Substitutions in a nanobody against an elongation factor G-binding protein

The starting design is a 121-residue nanobody (VHH), modelled with its CDR2 and CDR3 loops against a bacterial protein that contains an elongation factor G-binding protein C-terminal treble-clef zinc-finger domain. All structures and binding outcomes here are computational estimates, and none has been measured. Numbering runs sequentially along each chain, without an antibody scheme.

Target: MFRIESEKELLRAFRSRDRKHVELPKGTQLPLFVRNYLSWVDPYGVRVFLVFVAPGGKQATGIAFRRDQQGDPALAPKMCDWCRTSTDAEIGLLTTDVDSKRRVGVNLCLDLRCGERLEAQADRSGRSLQDDTAQLIERMARFASEALGYAPGSDA

Starting design: QVQLVESGGGLVQPGGSLRLSCAASGITFRLYAAGWYRQAPGKQRELVARSYSGGATYYADSVKGRFTISRDNDKSTVYLQMNSLKPEDTAVYYCNIVPLIISGDGEKESWGQGTQVTVSS

Predicted complex (target, then binder):
């Protein structure tokens, strides 16, 4: 659990290259109390943002994704690479810039509502919600480190 | 408590039109995306159209040019104008609202009860 006290604090979680895109929906009240991770879709539906604290870290890490809204739904991936849900979820390609020349993508829940899907899965199957949530956060952190160059517990 | 009240479904001939409405209460509507899914018998539910609070819209390829989504934030209502209807549009249409922000504080999407749209060939 962590808090976001202000938009200035929120922006500091993101790399400087991403900050111009970071926009909370109008009417969002601060501070935000975050149980596991914070995500939101921008008011135009083009981007989804993620803020989390890596395991063992103290600073929030922010990632700005674009949502790939193209492609044949019949050919869309059926499983989120992070939460592993495969039913009723809108799964698609989320992309982010590594630098000015490179972009990377992962097949994820397009709205990053992975936590809600993990709850439903735990209710049906008796899986540990706590364990599944910890795995989700670890996969976020691994992506941030391996794809985007974040050091464990560091921020932009 | 969140409530979604849908209206506007029915039986129509191919080439006809229908307008669906969904009024939401119990939420701050501008903090939600609002839209429509449909599900035909034996098929998976699919997103038809979605309206974001900033005015952007999304449409499934199968309905582009025929369907128009709009929203009225002051009335907390989303509309789907369906023109040039085809038999393959026959389905139960569900209103759906999705919080734009997820922080783990119980934010959840909500669904209407569904309204039948039937396009007879």
């Amino acid at each position: 659990m962590f808090r976001i006290e202000s938009e200035k604090e929120l922006l500091r979680a993101f790399r400087s290259r991403d900050r111009k895109h970071v926009e909370l929906p109008k009417g969002t009240q601060l501070p935000l109390f975050v149980r596991n991770y914070l995500s939101w879709v921008d008011p135009y539906g083009v981007r989804v943002f993620l803020v989390f604290v890596a395991p063992g870290g103290k600073q929030a890490t922010g990632i700005a994704f674009r949502r790939d809204q193209q492609g044949d739904p019949a050919l869309a991936p059926k499983m989120c690479d992070w939460c592993r849900t495969s039913t009723d979820a809108e799964i698609g390609l989320l992309t982010t810039d590594v630098d000015s020349k490179r972009r990377v993508g992962v097949n994820l829940c397009l709205d990053l509502r992975c936590g809600e899907r993990l709850e439903a899965q735990a209710d049906r199957s008796g899986r540990s919600l706590q364990d599944d949530t910890a795995q989700l956060i670890e996969r976020m952190a691994r992506f941030a480190s391996e794809a985007l160059g974040y050091a464990p517990g560091s921020d932009a | 408590q969140v409530q979604l009240v849908e209206s506007g479904g029915g039986l129509v001939q191919p080439g006809g039109s229908l307008r669906l409405s969904c009024a939401a209460s119990g939420i701050t509507f501008r903090l939600y995306a609002a839209g429509w899914y449909r599900q035909a018998p034996g098929k998976q539910r699919e997103l038809v159209a979605r309206s974001y609070s900033g005015g952007a819209t999304y449409y499934a390829d199968s309905v582009k040019g025929r369907f128009t989504i709009s929203r009225d934030n002051d009335k907390s209502t989303v509309y789907l104008q369906m023109n040039s209807l085809k038999p393959e549009d026959t389905a139960v249409y569900y209103c759906n609202i999705v919080p734009l922000i997820i922080s783990g504080d119980g934010e959840k999407e909500s669904w209407g009860q569904g309204t039948q749209v039937t396009v007879s060939s």

In CDR3, binder L100, I102 and S103 form backbone hydrogen bonds with target V41, S39 and R35, while binder I101 lies against target P25, T28 and W40. In CDR2, binder Y52 rests on the target's V41 to G45 stretch. Binder R50, K108 and E109 form salt bridges with target E90, E119 and R113, respectively. Every substitution is made in the binder, on the running best, which is initially the starting design.

Problem: Categorise S103G: affinity-enhancing, affinity-reducing, or affinity-neutral.

Solution: Predicted to be affinity-reducing. S103 bonds to target R35 through its backbone, and the variant has no reliable pose. Glycine could make the same bond, so that contact does not explain the result. Extra flexibility may be costly in this version of the loop.

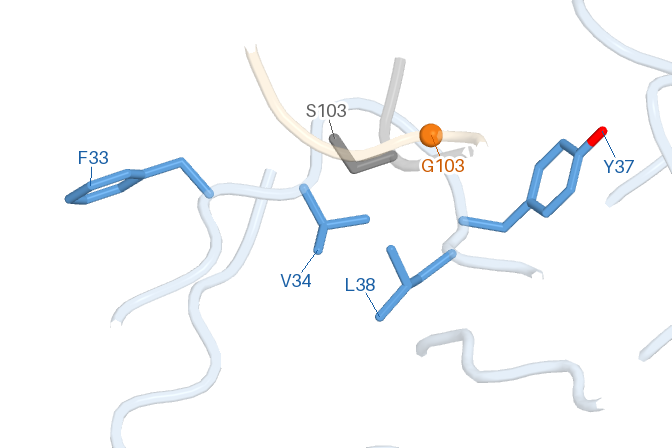
S103G near target F33, V34, Y37 and L38, with the old side chain gray, the new one orange and target residues blue. Only one of the repeated predictions is pictured each time, with dashes for its possible hydrogen bonds; the text goes by what most predictions agree on, which may be fewer bonds.

Problem: Classify the L31A/L100Y/G104N variant as affinity-enhancing, affinity-reducing, or neutral toward the target.

Solution: Strongly affinity-reducing, by prediction. L31 in CDR1 rests on target G27, L100 lies against target P25, and G104 hydrogen-bonds to target R35 through its backbone. Alanine shortens the first side chain while the other two positions gain bulk. With no dependable pose, the loss cannot be assigned among them.

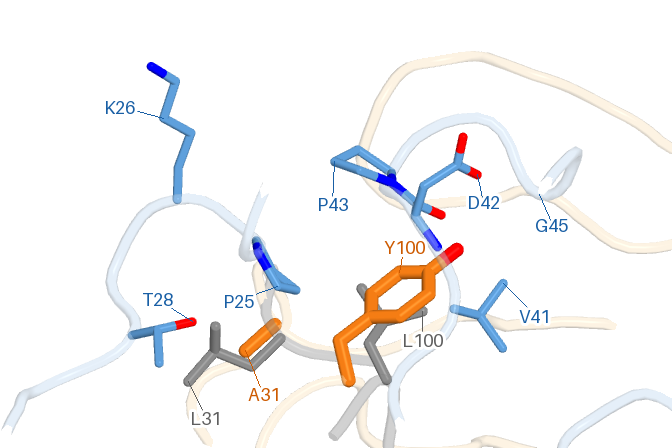
L100Y and L31A laid onto the earlier design's pose, near target P25, K26, T28 and V41.

Problem: Characterise the effect of Y52R on binding to the target.

Solution: Unfavourable: predicted binding suffers. The tyrosine covers target V41, Y44 and G45 and hydrogen-bonds to target R67. The arginine variant is not placed with confidence, plausibly because it removes the ring and brings a positive charge toward R67.

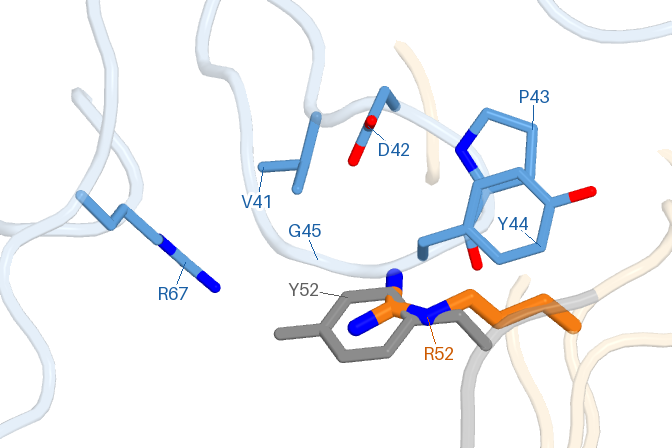
Y52R beside target V41, Y44, G45 and R67.

Problem: Does Y52R/T57P/S103G make the binder bind the target better?

Solution: No, it is expected to bind worse, and its pose is uncertain. T57 in CDR2 has no stable target contact, though proline could distort the backbone there. The other two substitutions each lower predicted binding alone, so this variant says little about proline.

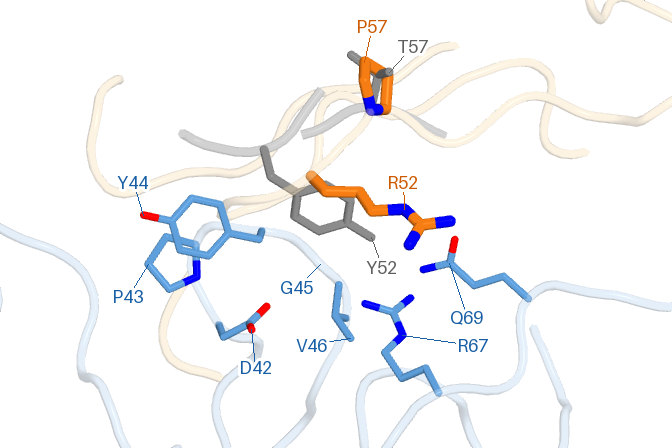
Y52R and T57P laid onto the earlier design's pose, near target Y44, G45, R67 and Q69.

Problem: Categorise E109Y: affinity-enhancing, affinity-reducing, or affinity-neutral.

Solution: Affinity-reducing in the model. E109 in CDR3 pairs with target R113 but also sits near the like charge of target E116. Tyrosine removes both attraction and repulsion, and no firm pose emerges. The salt bridge seems to be worth more here than relief from that repulsion.

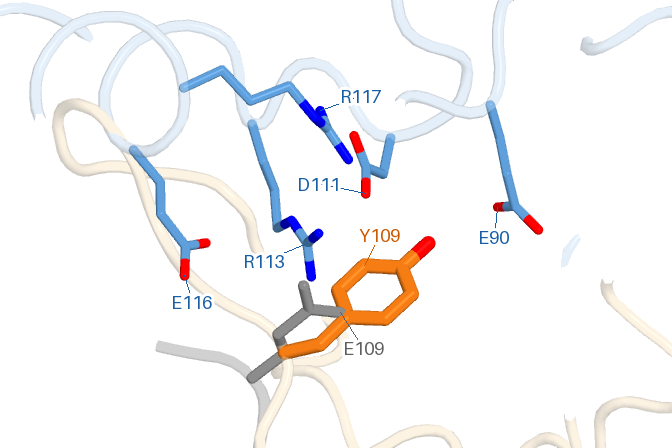
E109Y laid onto the earlier design's pose, near target R113 and E116.

Problem: Classify Y52N/G54N/L100G as affinity-enhancing, affinity-reducing, or neutral.

Solution: Predicted to be strongly affinity-reducing, with the binding position unresolved. The variant removes the Y52 ring and the L100 side chain that meets target P25. It also adds a side chain at G54, whose backbone bonds to target P43. Lost packing in both loops is a likely cause, though no substitution is isolated.

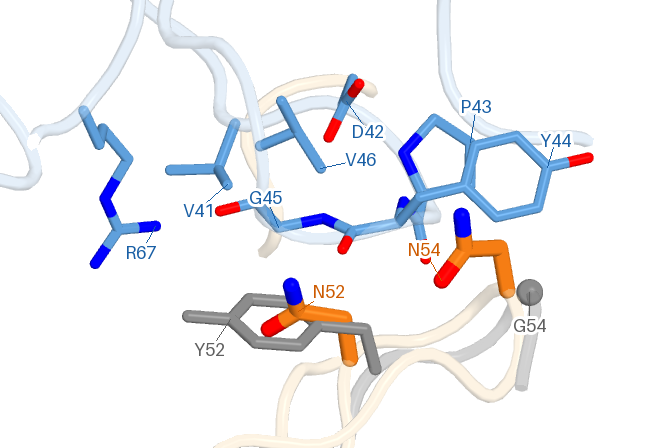
Y52N and G54N laid onto the earlier design's pose, near target V41, P43, Y44 and R67.

Problem: Characterise the effect of G104D on binding.

Solution: Very unfavourable: computed binding falls sharply. The backbone of G104 bonds to target R35, so aspartate might seem a natural partner, yet the variant finds no convincing pose. A short, charged side chain may be poorly accommodated beside the target's nonpolar F33 and V34.

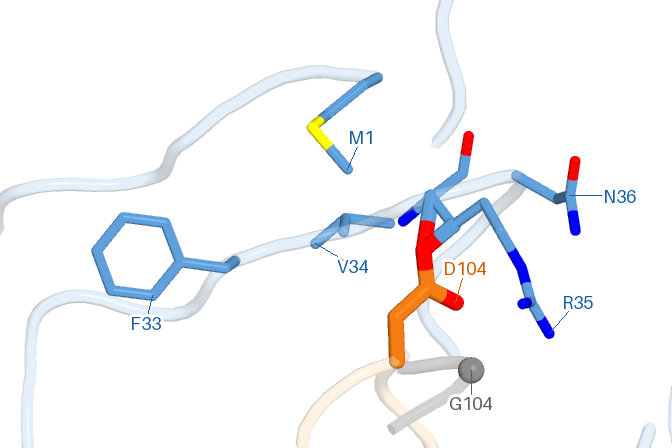
G104D near target F33, V34, R35 and N36.

Problem: Does R30S/I101Y improve binding?

Solution: No, binding is predicted to be much worse. R30 in CDR1 only grazes target K26, whereas I101 fits against target P25, T28 and W40. Crowding by tyrosine is the more natural suspect, but the pose is unreliable and the two substitutions are not separated.

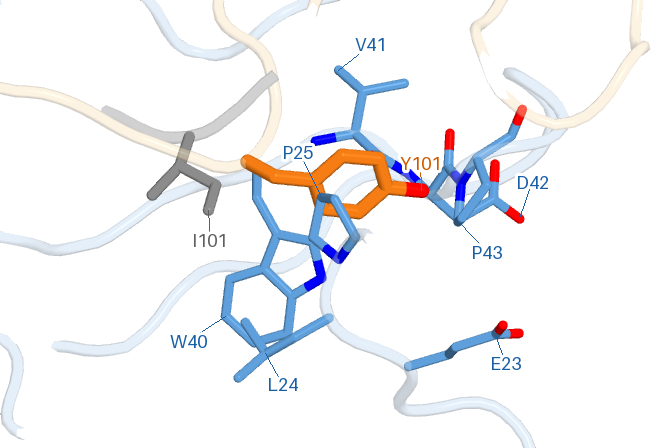
I101Y laid onto the earlier design's pose, near target L24, P25 and W40.

Problem: Categorise S53A: affinity-enhancing, affinity-reducing, or affinity-neutral.

Solution: Computed to be affinity-reducing, with no trustworthy pose. S53 merely brushes target P43, so its contacts do not explain the loss. Its hydroxyl might help shape CDR2 between Y52 and G54.

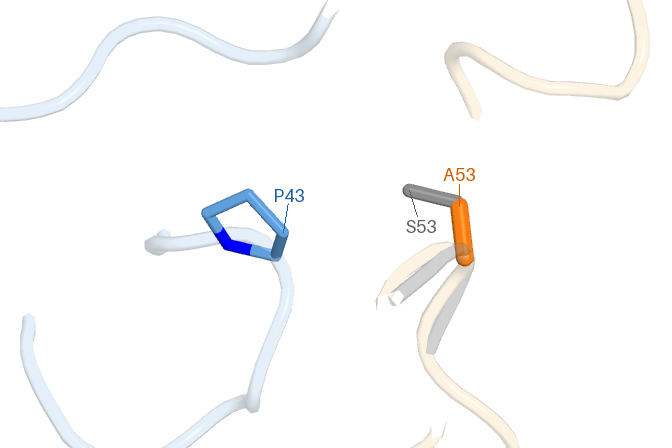
S53A laid onto the earlier design's pose, beside target P43.

Problem: Classify I101F/E109S as affinity-enhancing, affinity-reducing, or neutral.

Solution: Strongly affinity-reducing in the prediction, and the placement is doubtful. Serine cannot keep the salt bridge to target R113, and phenylalanine puts a ring where isoleucine meets target W40. Both variants with an aromatic at 101 fare badly, which suggests limited room, although each carries another substitution.

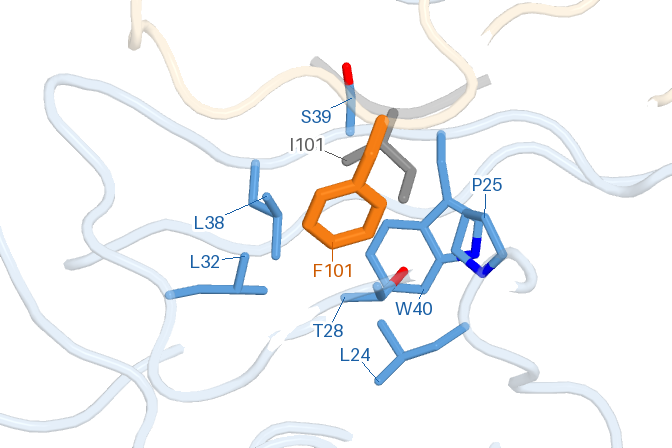
I101F among target P25, T28, L38 and W40.

Problem: Characterise the effect of I102T/G104P on binding.

Solution: Unfavourable: modelled binding weakens, and no clear pose is found. I102 pairs its backbone with target S39 and lies against target R113. Threonine keeps its branched shape but is smaller and more polar. Proline removes the backbone NH at 104 and restricts the loop near target R35, which may be the larger disturbance.

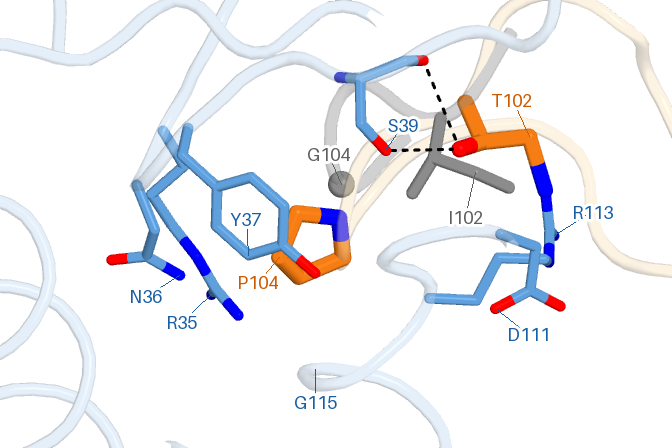
I102T and G104P near target R35, Y37, S39 and R113.

Problem: Does R30L/I102V make the binder bind better?

Solution: Yes, predicted binding goes up. V102 keeps the backbone bond to target S39 and the packing on R113, and adds packing on target Y37. L30, like the arginine before it, only skims target K26, while binder L31 loses its packing on target G27. Valine may fit the strand better, or removing a positive charge near K26 may help. Both substitutions enter the running best.

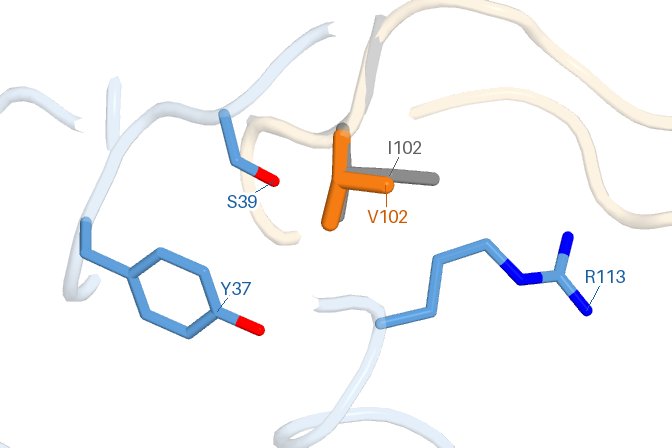
I102V beside target Y37, S39 and R113.

Problem: Categorise G54Y/L100Y/G104L: affinity-enhancing, affinity-reducing, or affinity-neutral.

Solution: Predicted to be strongly affinity-reducing, without a settled pose. G54 and L100 hold their backbones against target P43 and V41, where aromatic rings could prevent a close approach. G104 now only lightly touches target R35 and Y37, and the effect of leucine there cannot be separated out.

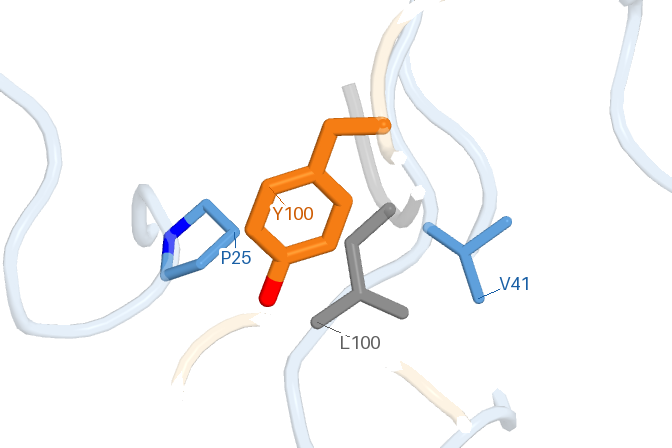
L100Y laid onto the earlier design's pose, beside target P25 and V41.

Problem: Classify S53G/L100Y/S103V as affinity-enhancing, affinity-reducing, or neutral.

Solution: Strongly affinity-reducing, as modelled, and again the pose is uncertain. Glycine may loosen CDR2 near target P43, and valine adds branching where the binder backbone meets target R35. L100Y has now appeared in three poor variants with different companions, suggesting, without proving, that tyrosine is too large beside target P25.

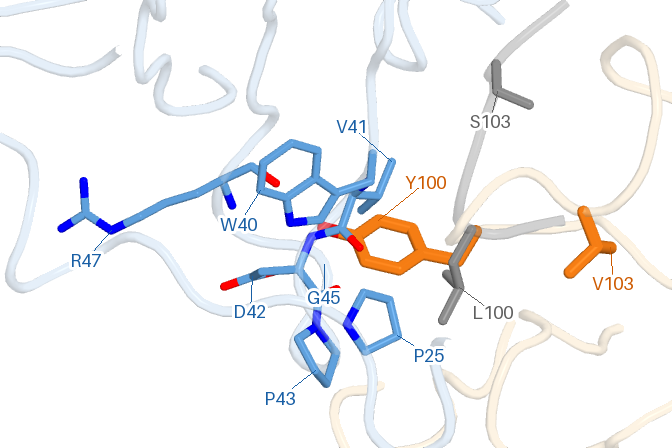
L100Y and S103V laid onto the earlier design's pose, near target P25, W40 and V41.

Problem: Characterise the effect of K108P on binding.

Solution: Unfavourable: expected binding drops. K108 in CDR3 forms a salt bridge with target E119, whereas proline makes only glancing contact with target R113 and E116. Binder L31 regains packing on target G27 and framework L47 gains it on target E90, but these apparently do not offset the lost charge pair or a stiffer backbone.

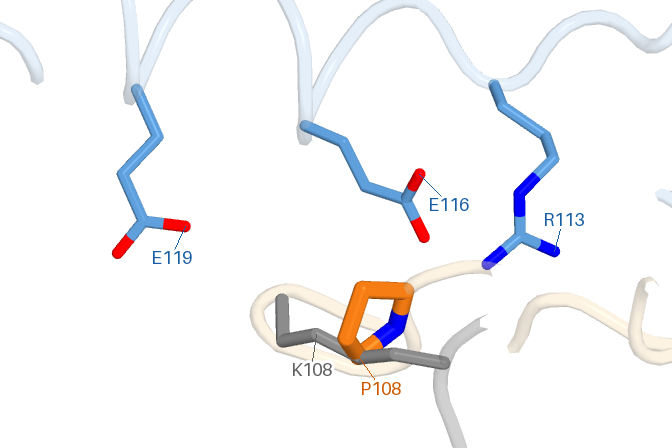
K108P near target R113, E116 and E119.

Problem: Does L31I/L100D improve binding?

Solution: No, it is computed to bind far worse, with no credible pose. L31 only brushes the target's P25 to T28 loop, and isoleucine is a modest change. Aspartate at 100 would put a charge against nonpolar target P25 and V41, making it the likelier cause.

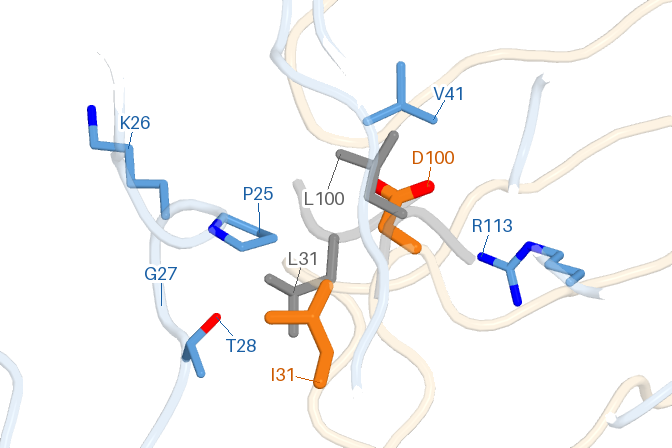
L100D and L31I near target P25, G27, T28 and V41.

Problem: Categorise A56G/V102T/G104I: affinity-enhancing, affinity-reducing, or affinity-neutral.

Solution: Predicted to be affinity-enhancing. T102 keeps the backbone pairing with target S39 and the packing on R113. It no longer packs on target Y37, but packs on S39 and gains a further hydrogen bond to that residue's backbone, as a hydroxyl allows. In CDR2, G56 gives up alanine's packing on target Y44, and in CDR3, I104 has no stable contact.

Elsewhere, binder L31 and Y58 gain packing on target G27 and Q69, binder I101 shifts from target P25 and T28 toward L38, and binder S103 loses its bond to target R35. No single substitution can be credited, though threonine at 102 is evidently compatible with a gain, unlike in its pairing with G104P. All three enter the running best.

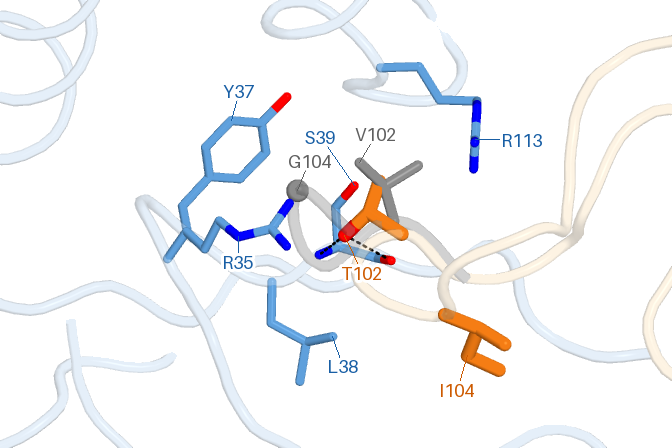
V102T and G104I near target R35, Y37, L38, S39 and R113.

Problem: Classify S103G, made on this running best, as affinity-enhancing, affinity-reducing, or neutral.

Solution: Strongly affinity-enhancing, by prediction. S103 here only grazes target F33, V34 and L38, whereas G103 restores the backbone bond to target R35. Binder I101 returns from target L38 to P25 and T28, and binder V98 packs on target R113, while binder T102 loses its extra bond to S39.

The same substitution lowers predicted binding in the starting design, where position 104 is also glycine. One reading is that adjacent glycines leave the loop too loose, whereas a glycine between T102 and I104 supplies a useful hinge. S103G is carried forward.

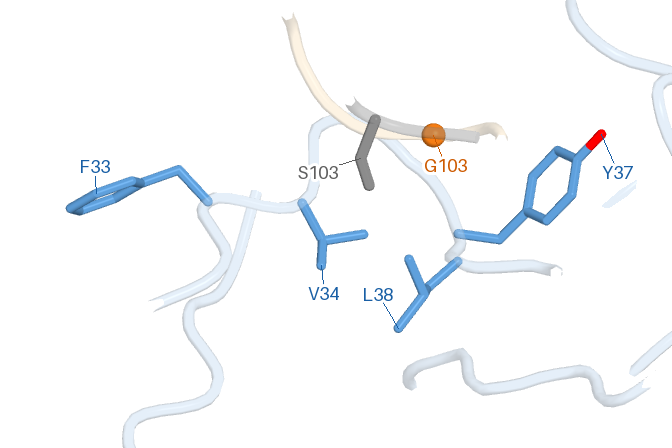
S103G near target F33, V34, Y37 and L38.

The overall best is R30L/A56G/I102T/S103G/G104I. It has a confidently modelled interface and is predicted to bind far better than the starting design.

Final design: QVQLVESGGGLVQPGGSLRLSCAASGITFLLYAAGWYRQAPGKQRELVARSYSGGGTYYADSVKGRFTISRDNDKSTVYLQMNSLKPEDTAVYYCNIVPLITGIDGEKESWGQGTQVTVSS

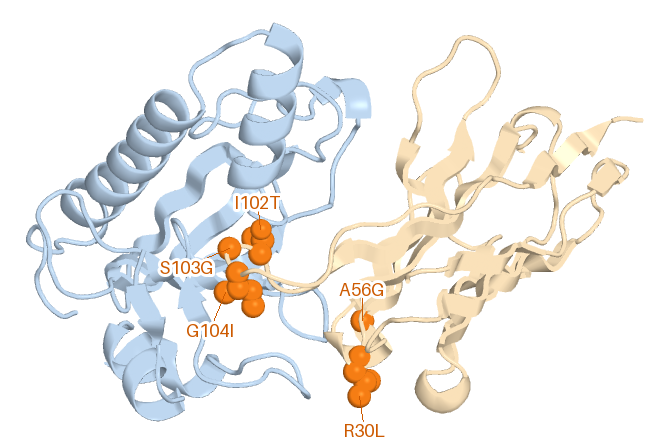
The whole final complex, with the target pale blue, the binder pale orange and side chains that differ from the start as orange spheres.

The predictions favour a CDR3 that runs along the target's strand, with binder positions 100, 102 and 103 bonding backbone to backbone with target V41, S39 and R35. They favour aliphatic side chains at binder L100 and I101, against the patch formed by target P25, T28 and W40. A small branched residue suits 102, where the final threonine packs on target S39 and R113 and hydrogen-bonds to E116. Glycine at 103 is favoured in the loop carrying T102 and I104. There, I104 packs on target L32 and V34, and binder D105 forms a salt bridge with target R35.

In CDR2, the predictions favour tyrosine at 52, covering target V41 and P43 to G45 and bonding to R67, with S53 and G54 retained beside it. Binder R50 pairs with target E90. Binder K108 and E109 also appear worth keeping, although their salt bridges are not among the final contacts.

The predictions disfavour arginine at 52, alanine at 53, aspartate at 104, proline at 108 and tyrosine at 109. On the weaker evidence of combined substitutions, they also disfavour aromatics at 100 or 101, glycine or aspartate at 100, larger residues at 54 and proline at 104.